# Fitting a minibinder to a TlpA family disulfide reductase

Let us begin with the surface that the binder covered. It was built largely from loops, which presented a tryptophan, a phenylalanine next to an aspartate, and a short run of serine, valine and leucine. It belonged to our target, a TlpA family protein disulfide reductase from Gammaproteobacteria. Every structure and every shift in binding here was computed, and none was checked by measurement.

The target sequence was: MKRCFLILAWVVLVGCERPVFEVVGGSGFSDSDLKDRWLVINYWATWCGPCITEIPEFNEIHHNPRSDLIVLGVNFDAPSERSTQQADLEKMKIEFPVVIQDPAVRFGYDVPSVLPTTVIVRPDGTIAAQLVGPQTKASVMQVIGAPLVSG

The starting minibinder, 67 residues long, was: QPARVSDEELAEDPDKQREHAAYFAEQYIKVHGHDMPDEEFFDFAVQMAKHDPKKFWALLEKLLAAQ

Computed backbone of the complex, before any changes:
Amino acid sequence: MKRCFLILAWVVLVGCERPVFEVVGGSGFSDSDLKDRWLVINYWATWCGPCITEIPEFNEIHHNPRSDLIVLGVNFDAPSERSTQQADLEKMKIEFPVVIQDPAVRFGYDVPSVLPTTVIVRPDGTIAAQLVGPQTKASVMQVIGAPLVSG
Amino acid sequence: QPARVSDEELAEDPDKQREHAAYFAEQYIKVHGHDMPDEEFFDFAVQMAKHDPKKFWALLEKLLAAQ
């Protein structure tokens, strides 16, 4: 949900908290929405067979919410039309938020070049893992619950 | 290096998809250092060329620039 509207007149700039990620068919995420939370970022495409297989695992994570964890989907194809983005997520039966802006820019990791890829971002904004290939709820939660180990 | 074709031709022509996907896989190996991508990676590159040629070309250019 946007907290303000841009007015046609350029001279009136309303101070507001703009979302850092807009969500397909939903309210966006601001910095405060993401603060101090784990981000589980799932990259997918409609033509990616193994992506289809793993998406129920991420739906399960999303539906068993922790206040400190958010699941985000990213359409690898990044279609420009919102109707296409909506149709794609419905085709894939994605139930977690799908963001328009690629989080890779904000968090400074390399955009995935292979699918499926899951990126896990710590509450402090650092990258905990970039997991290539299909994941399960268990494999994702093992990264999040695992203590930091040296070397 | 195969001659680049339009996004539309890449998406519509299976021979171009396979040809460019093979080249993509070769460049991926050069950048990421493995012996050879497995058959699943080749299939991924073919599907990307078919379904998202714009992304395919952007990632290929990124691989070439990394060398």

At the outset, the binder's third helix laid Phe41, Phe44, Gln47, Met48 and His51 against the target. Asp52 followed in a loop, and the fourth helix supplied Lys55 and Leu59. At each step, a script edited the best binder so far, which we will call the incumbent, and the variant was ranked against it.

## 1. p.Met48Val and p.Asp52His

Under p.Met48Val and p.Asp52His, the predicted affinity of this binder moved downward. Met48 had rested on the target's Trp47 and Phe76, and Asp52 against its Asp77. The variant could not be placed reliably, so its contacts were unknown. Valine may have been too short to reach the rings, but the edits were not separated. The starting design remained the incumbent.

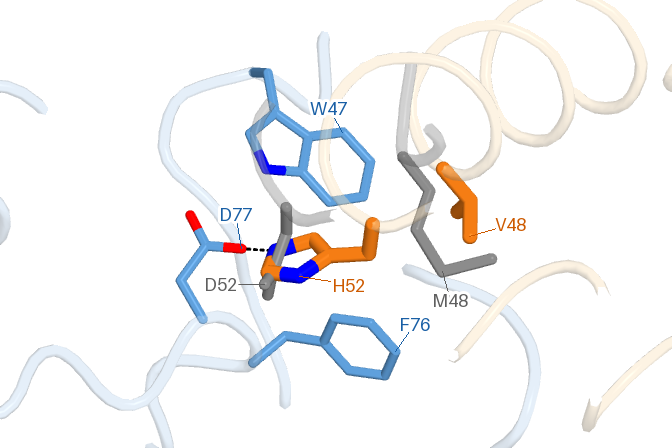
Binder edits p.Asp52His and p.Met48Val, with old side chains in gray, new ones in orange, and target Trp47, Phe76 and Asp77 in blue. Dashes in these pictures mark polar contacts in a single prediction; the description keeps to bonds found in a majority of the models.

## 2. p.Asp52Asn

With p.Asp52Asn, predicted binding improved greatly. The binder's Asp52 had held its negative charge close to another, on target Asp77. Asparagine, nearly the same size but neutral, made a hydrogen bond to that aspartate. The likely explanation was that a repulsion had become an attraction, and the edit was carried forward.

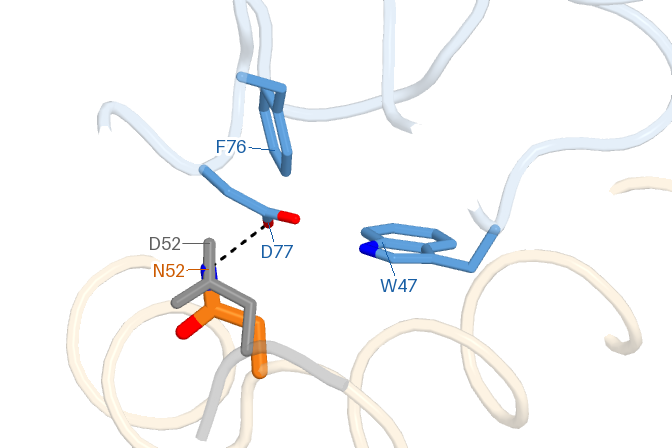
Binder edit p.Asp52Asn, with target Trp47, Phe76 and Asp77.

## 3. p.Phe44Tyr

Under p.Phe44Tyr, computed affinity for the target went down sharply. Phe44 had nestled among the target's Trp47, Phe76, Ser113, Val114 and Leu115. Tyrosine made hydrogen bonds to the backbone of Ser113 and Leu115 but lost touch with Phe76. Accommodating the extra hydroxyl apparently cost more than those bonds repaid, and phenylalanine stayed.

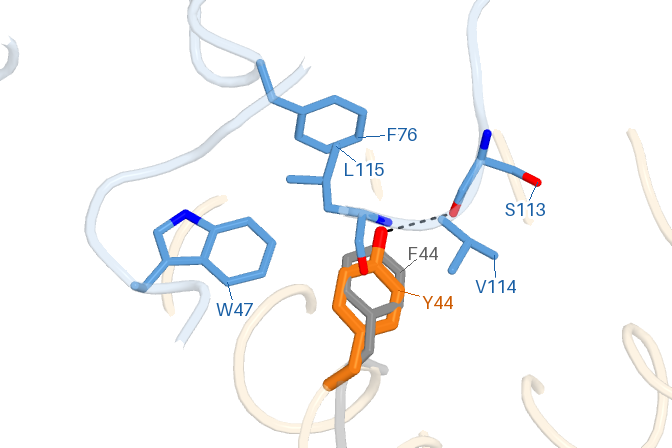
Binder edit p.Phe44Tyr among target Trp47, Phe76, Ser113, Val114 and Leu115.

## 4. p.Phe41Ile and p.Met48Tyr

When the binder underwent p.Phe41Ile and p.Met48Tyr, its complex was predicted to form far less readily. Ile41 gave up the contact with target Val114, while Tyr48 still lay on target Trp47 and Phe76. The binder's Lys55 left Phe76, breaking a backbone hydrogen bond, and settled against target Asp77. New contacts from binder Tyr28 and His32 to target Ser113 evidently did not compensate. Neither edit was kept.

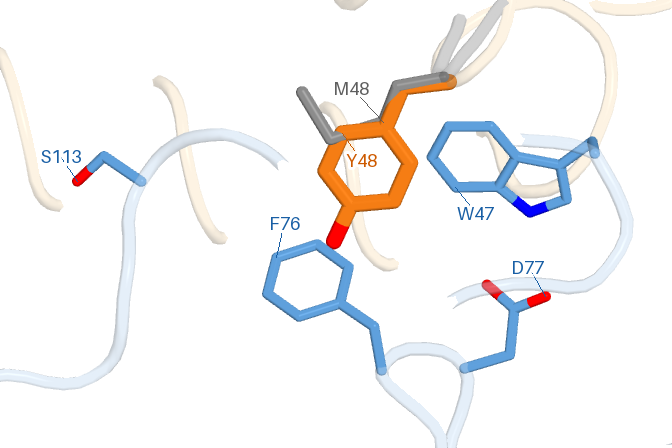
Binder edit p.Met48Tyr, with target Trp47, Phe76, Asp77 and Ser113.

## 5. p.His51Val and p.Leu59Tyr

The pair p.His51Val and p.Leu59Tyr, compared with the incumbent, was predicted to reduce affinity severely. His51 had leaned on target Trp47, and Leu59 on target Phe76 and Ser113. No trustworthy arrangement of the new complex emerged, so contacts could not explain the loss. The incumbent stood.

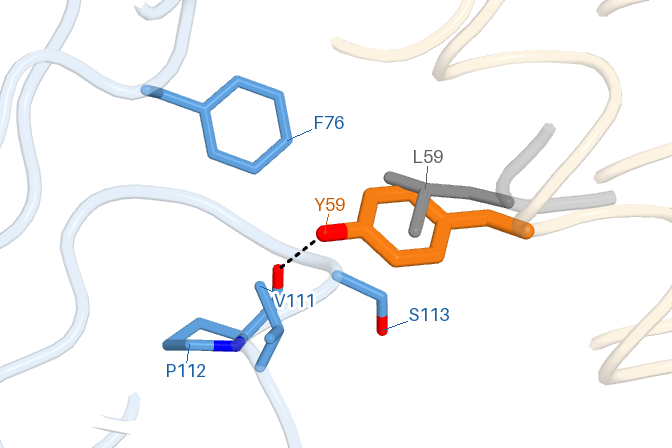
Binder edit p.Leu59Tyr, with target Phe76, Val111, Pro112 and Ser113.

## 6. p.Ala21Gly and p.Asp35Leu

Of the two, the incumbent and the variant with p.Ala21Gly and p.Asp35Leu, the better predicted binder was the variant. Position 21, in the binder's second helix, had no lasting target contact before or after. In the following loop, Leu35 reached target Val132, where Asp35 had held nothing. That hydrophobic contact was a plausible contributor, though neither edit was tested alone. Both were carried forward.

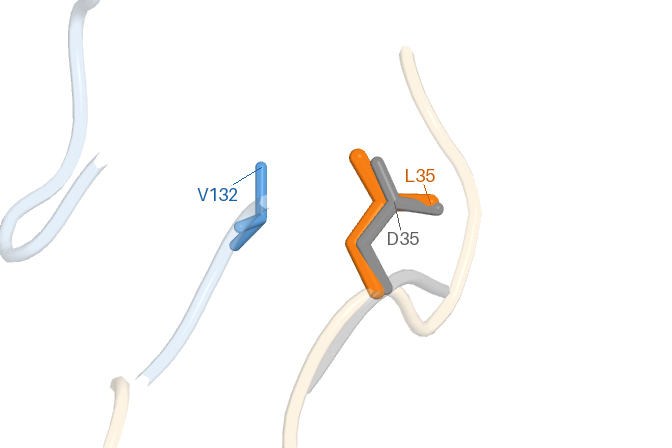
Binder edit p.Asp35Leu beside target Val132.

## 7. p.Phe41Tyr and p.Phe44Tyr

Under p.Phe41Tyr and p.Phe44Tyr, the binder's modelled affinity moved steeply downward. Tyr41 touched target Val114, as phenylalanine had. Tyr44 again bonded to the backbone of target Ser113 and again lost target Phe76. Step 3 suggested that Tyr44 could account for the drop, leaving the effect of Tyr41 unknown. Both were discarded.

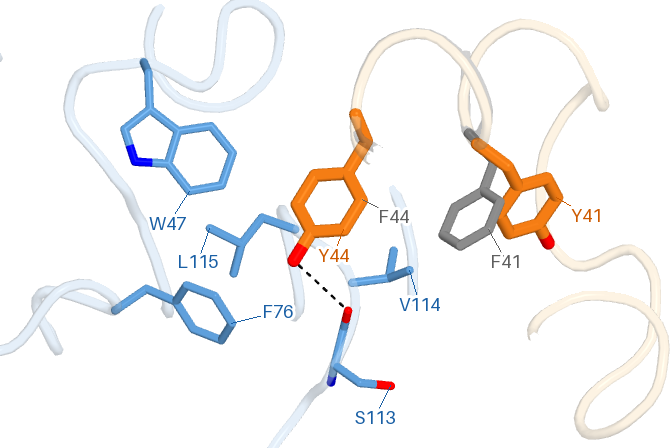
Binder edits p.Phe44Tyr and p.Phe41Tyr, with target Trp47, Phe76, Ser113, Val114 and Leu115.

## 8. p.Asn52His

With p.Asn52His, predicted binding weakened greatly. Histidine sat against target Asp77 without the hydrogen bond that asparagine had made, and binder Phe44 slipped off target Phe76. Avoiding a negative charge thus seemed only part of the story here, with size and hydrogen-bond geometry probably mattering too. Asn52 stayed.

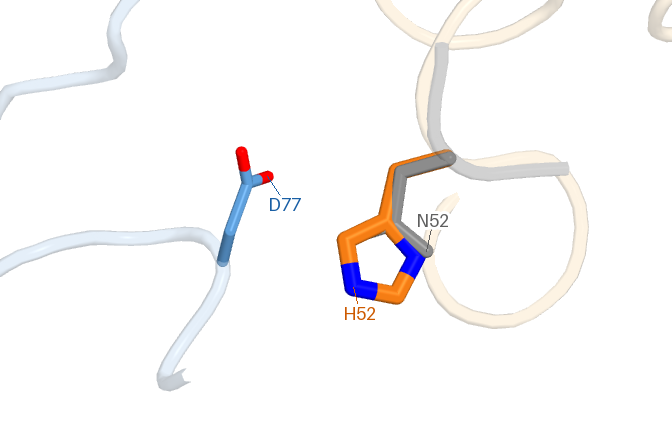
Binder edit p.Asn52His beside target Asp77.

## 9. p.Phe44Leu

Under p.Phe44Leu, expected affinity for the target went down a long way. Leucine kept the target's Trp47 but met Cys48 and Pro50 in place of Phe76 and the loop from Ser113 to Leu115. Binder Glu40 also reached Pro50, while binder Met36 left target Val132. Losing hold of the target's loops was a likely cause, and the edit was dropped.

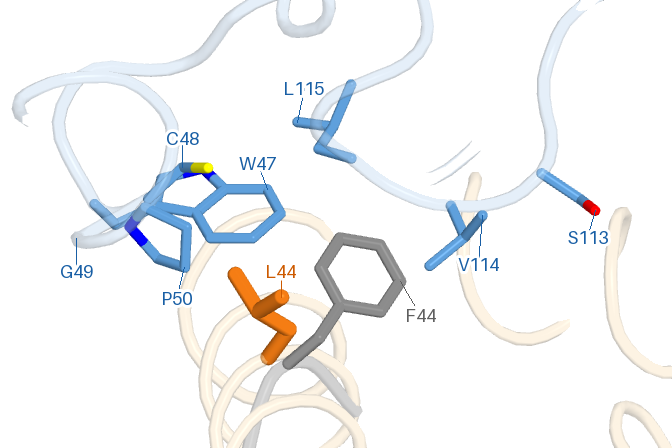
Binder edit p.Phe44Leu, with target Trp47 through Pro50 and Ser113 through Leu115.

## 10. p.Leu35Gln and p.Glu40Met

Once the binder underwent p.Leu35Gln and p.Glu40Met, the complex was expected to form more readily. Gln35 preserved the contact with target Val132, so that contact did not require leucine. Glu40 had lacked a stable partner, whereas Met40 lay against target Pro50 and Pro134. A flexible, nonpolar chain plausibly suited those proline rings, although the gain belonged to the pair. Both edits entered the incumbent.

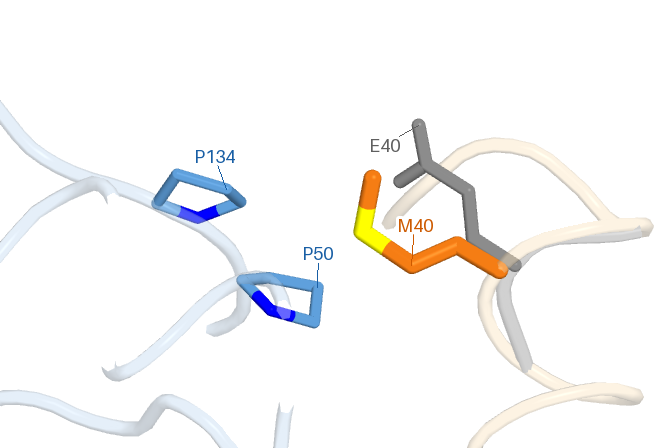
Binder edit p.Glu40Met, with target Pro50 and Pro134.

## 11. p.Phe41Leu and p.Leu59Ile

Together, p.Phe41Leu and p.Leu59Ile were predicted to enhance affinity over the incumbent. Each position kept its target partner, Val114 for Leu41 and Ser113 for Ile59. Nearby, binder Met36 gained Val114 and binder Phe44 released Ser113. The side chains may have settled more comfortably around this loop, but the contacts gave no clear reason. Both edits were carried forward.

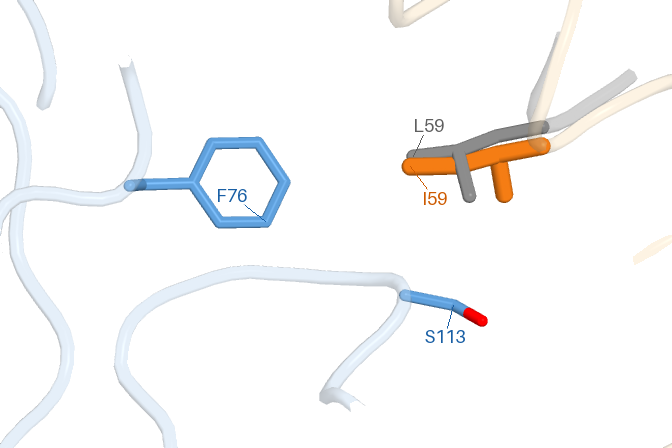
Binder edit p.Leu59Ile, with target Phe76 and Ser113.

## 12. p.Phe44Tyr and p.Lys55Ile

Between the incumbent and the variant with p.Phe44Tyr and p.Lys55Ile, the better predicted binder was the incumbent, by far. Tyr44 once more exchanged target Phe76 for a backbone hydrogen bond at target Ser113. Ile55 still touched Phe76, but its side chain could not replace lysine's hydrogen bond to that residue's backbone. Binder Met48 lost Phe76 as well, so a loosened grip there was a reasonable reading. Neither edit survived.

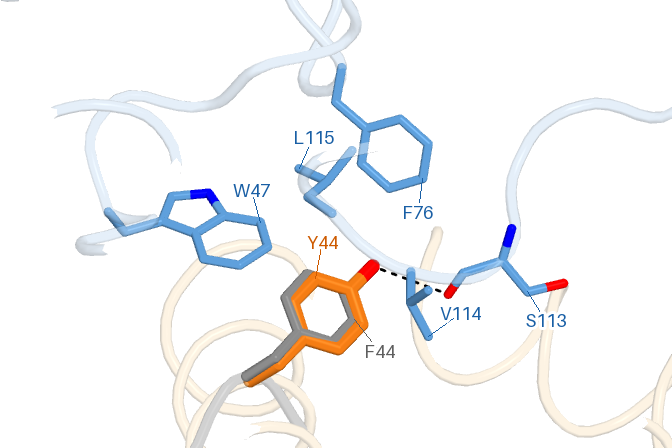
Binder edit p.Phe44Tyr, with target Trp47, Phe76 and Ser113 through Leu115.

## 13. p.Phe24Ile and p.Met48Arg

Under p.Phe24Ile and p.Met48Arg, the binder's computed affinity moved far downward. Phe24 had only grazed target Ser113 and Val114, and Ile24 made no lasting contact. Arg48 retained the target's Trp47 and Phe76 and bonded to the Ser113 backbone. Meanwhile, binder Met36 lost Val114, and binder Lys55 lost its hydrogen bond to Phe76. A bulkier, charged residue may have disturbed its neighbours. The incumbent was unchanged.

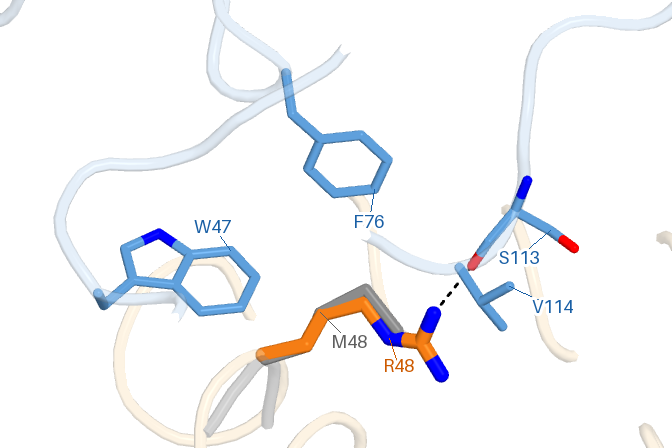
Binder edit p.Met48Arg, with target Trp47, Phe76, Ser113 and Val114.

## 14. p.Met40Val and p.Ile59Tyr

With p.Met40Val and p.Ile59Tyr, modelled binding weakened. Where methionine had spanned target Pro50 and Pro134, valine merely brushed Pro50. Tyr59 kept target Ser113 and added target Phe76, but Phe76 lost its contact with binder Phe44 and its hydrogen bond from binder Lys55. Either shorter reach at 40 or crowding at 59 could have been responsible. Both edits were set aside.

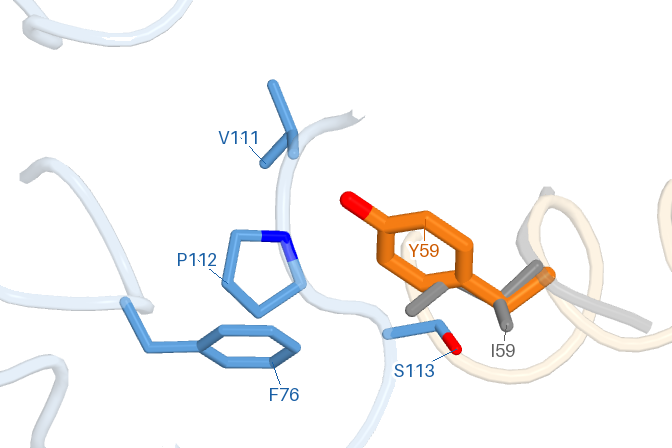
Binder edit p.Ile59Tyr, with target Phe76, Val111, Pro112 and Ser113.

## 15. p.Tyr28Gln and p.Leu41Val

Under p.Tyr28Gln and p.Leu41Val, predicted affinity for the target held roughly steady. Gln28 kept tyrosine's contact with target Val114 and added a hydrogen bond to target Ser113, while the shorter Val41 scarcely reached Val114. A gain and a loss may have cancelled, and the incumbent remained.

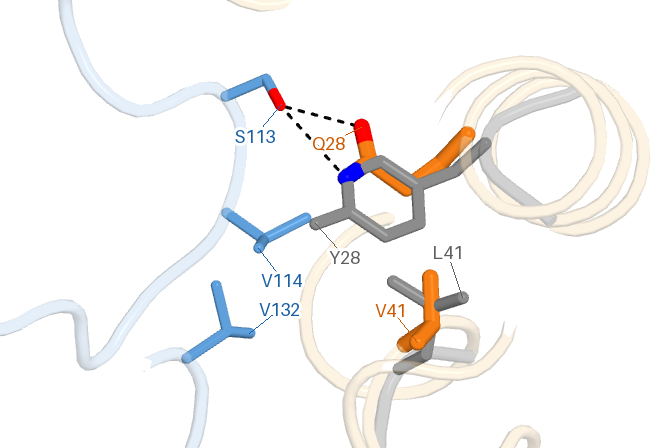
Binder edits p.Tyr28Gln and p.Leu41Val, with target Ser113, Val114 and Val132.

## 16. p.Arg4Lys and p.Phe44Asn

When the binder underwent p.Arg4Lys and p.Phe44Asn, its complex was predicted to form about as readily. Neither residue at position 4 engaged the target consistently. Asn44 lost the target's Trp47 and Phe76, yet stayed on Val114 and Leu115 and bonded to the Leu115 backbone. That bond may have offset some lost packing, though the contacts did not fully explain why asparagine was tolerated when tyrosine was not. The incumbent was retained.

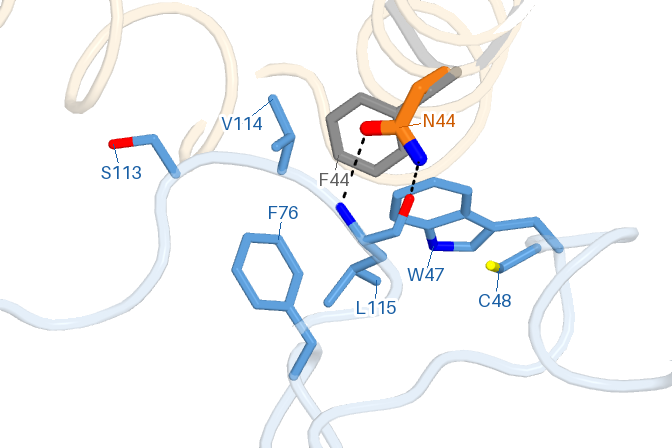
Binder edit p.Phe44Asn, with target Trp47, Cys48, Phe76 and Ser113 through Leu115.

## 17. p.Met40Leu and p.Phe44Met

Compared with the incumbent, p.Met40Leu and p.Phe44Met were predicted to roughly preserve affinity. Leu40 held target Pro134 but not Pro50. Met44 kept the target's Trp47, Val114 and Leu115 without Phe76, and binder Met36 picked up target Gly133. Flexible methionine seemed able to fill much of the ring's place, but the edits were not adopted.

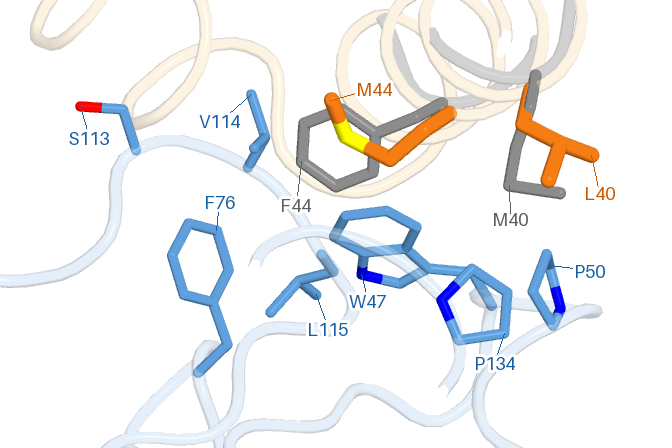
Binder edits p.Phe44Met and p.Met40Leu, with target Trp47, Pro50, Phe76, Ser113 through Leu115, and Pro134.

## What this target wanted from a binder

The best design overall was the incumbent from step 11, which ranked far above the start in predicted binding and had a confidently modelled interface. Relative to the start, it carried p.Ala21Gly, p.Asp35Gln, p.Glu40Met, p.Phe41Leu, p.Asp52Asn and p.Leu59Ile.

Its sequence was: QPARVSDEELAEDPDKQREHGAYFAEQYIKVHGHQMPDEMLFDFAVQMAKHNPKKFWAILEKLLAAQ

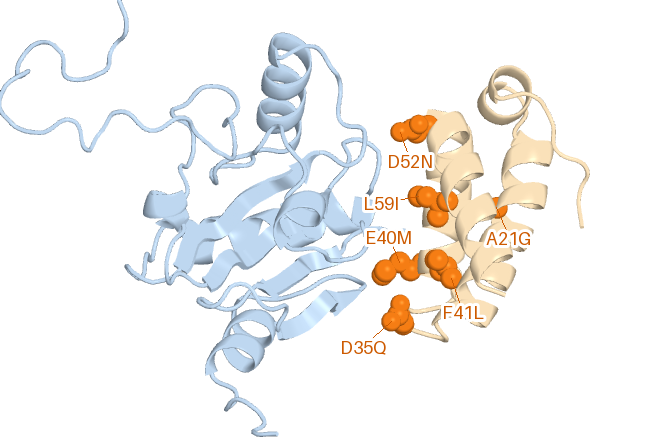
The whole final complex, with the target in pale blue, the binder in pale orange, and side chains that differ from the start as orange spheres.

So what did the predictions favor? The clearest preference was for a compact, neutral hydrogen-bond donor opposite target Asp77. At binder position 52, asparagine far outranked both aspartate and histidine.

At the centre, they favored binder Phe44 and Met48 against target Trp47 and Phe76, with binder Gln47 and His51 also on Trp47 and binder Lys55 bonded to the Phe76 backbone. Position 44 did not strictly need a ring: methionine and asparagine, each alongside another edit, were tolerated and stayed on target Val114 and Leu115.

Around that centre, the evidence came from paired edits. It favored a long nonpolar side chain at binder position 40 for target Pro50 and Pro134, an uncharged one at 35 for target Val132, and medium aliphatic ones at 41 and 59 for target Val114 and Ser113.

The predictions argued against tyrosine or leucine at binder position 44 and, less directly, against valine, tyrosine or arginine at 48 and tyrosine at 59. An added hydrogen bond was no guarantee of better predicted binding, and each had to be weighed against the contacts lost around it.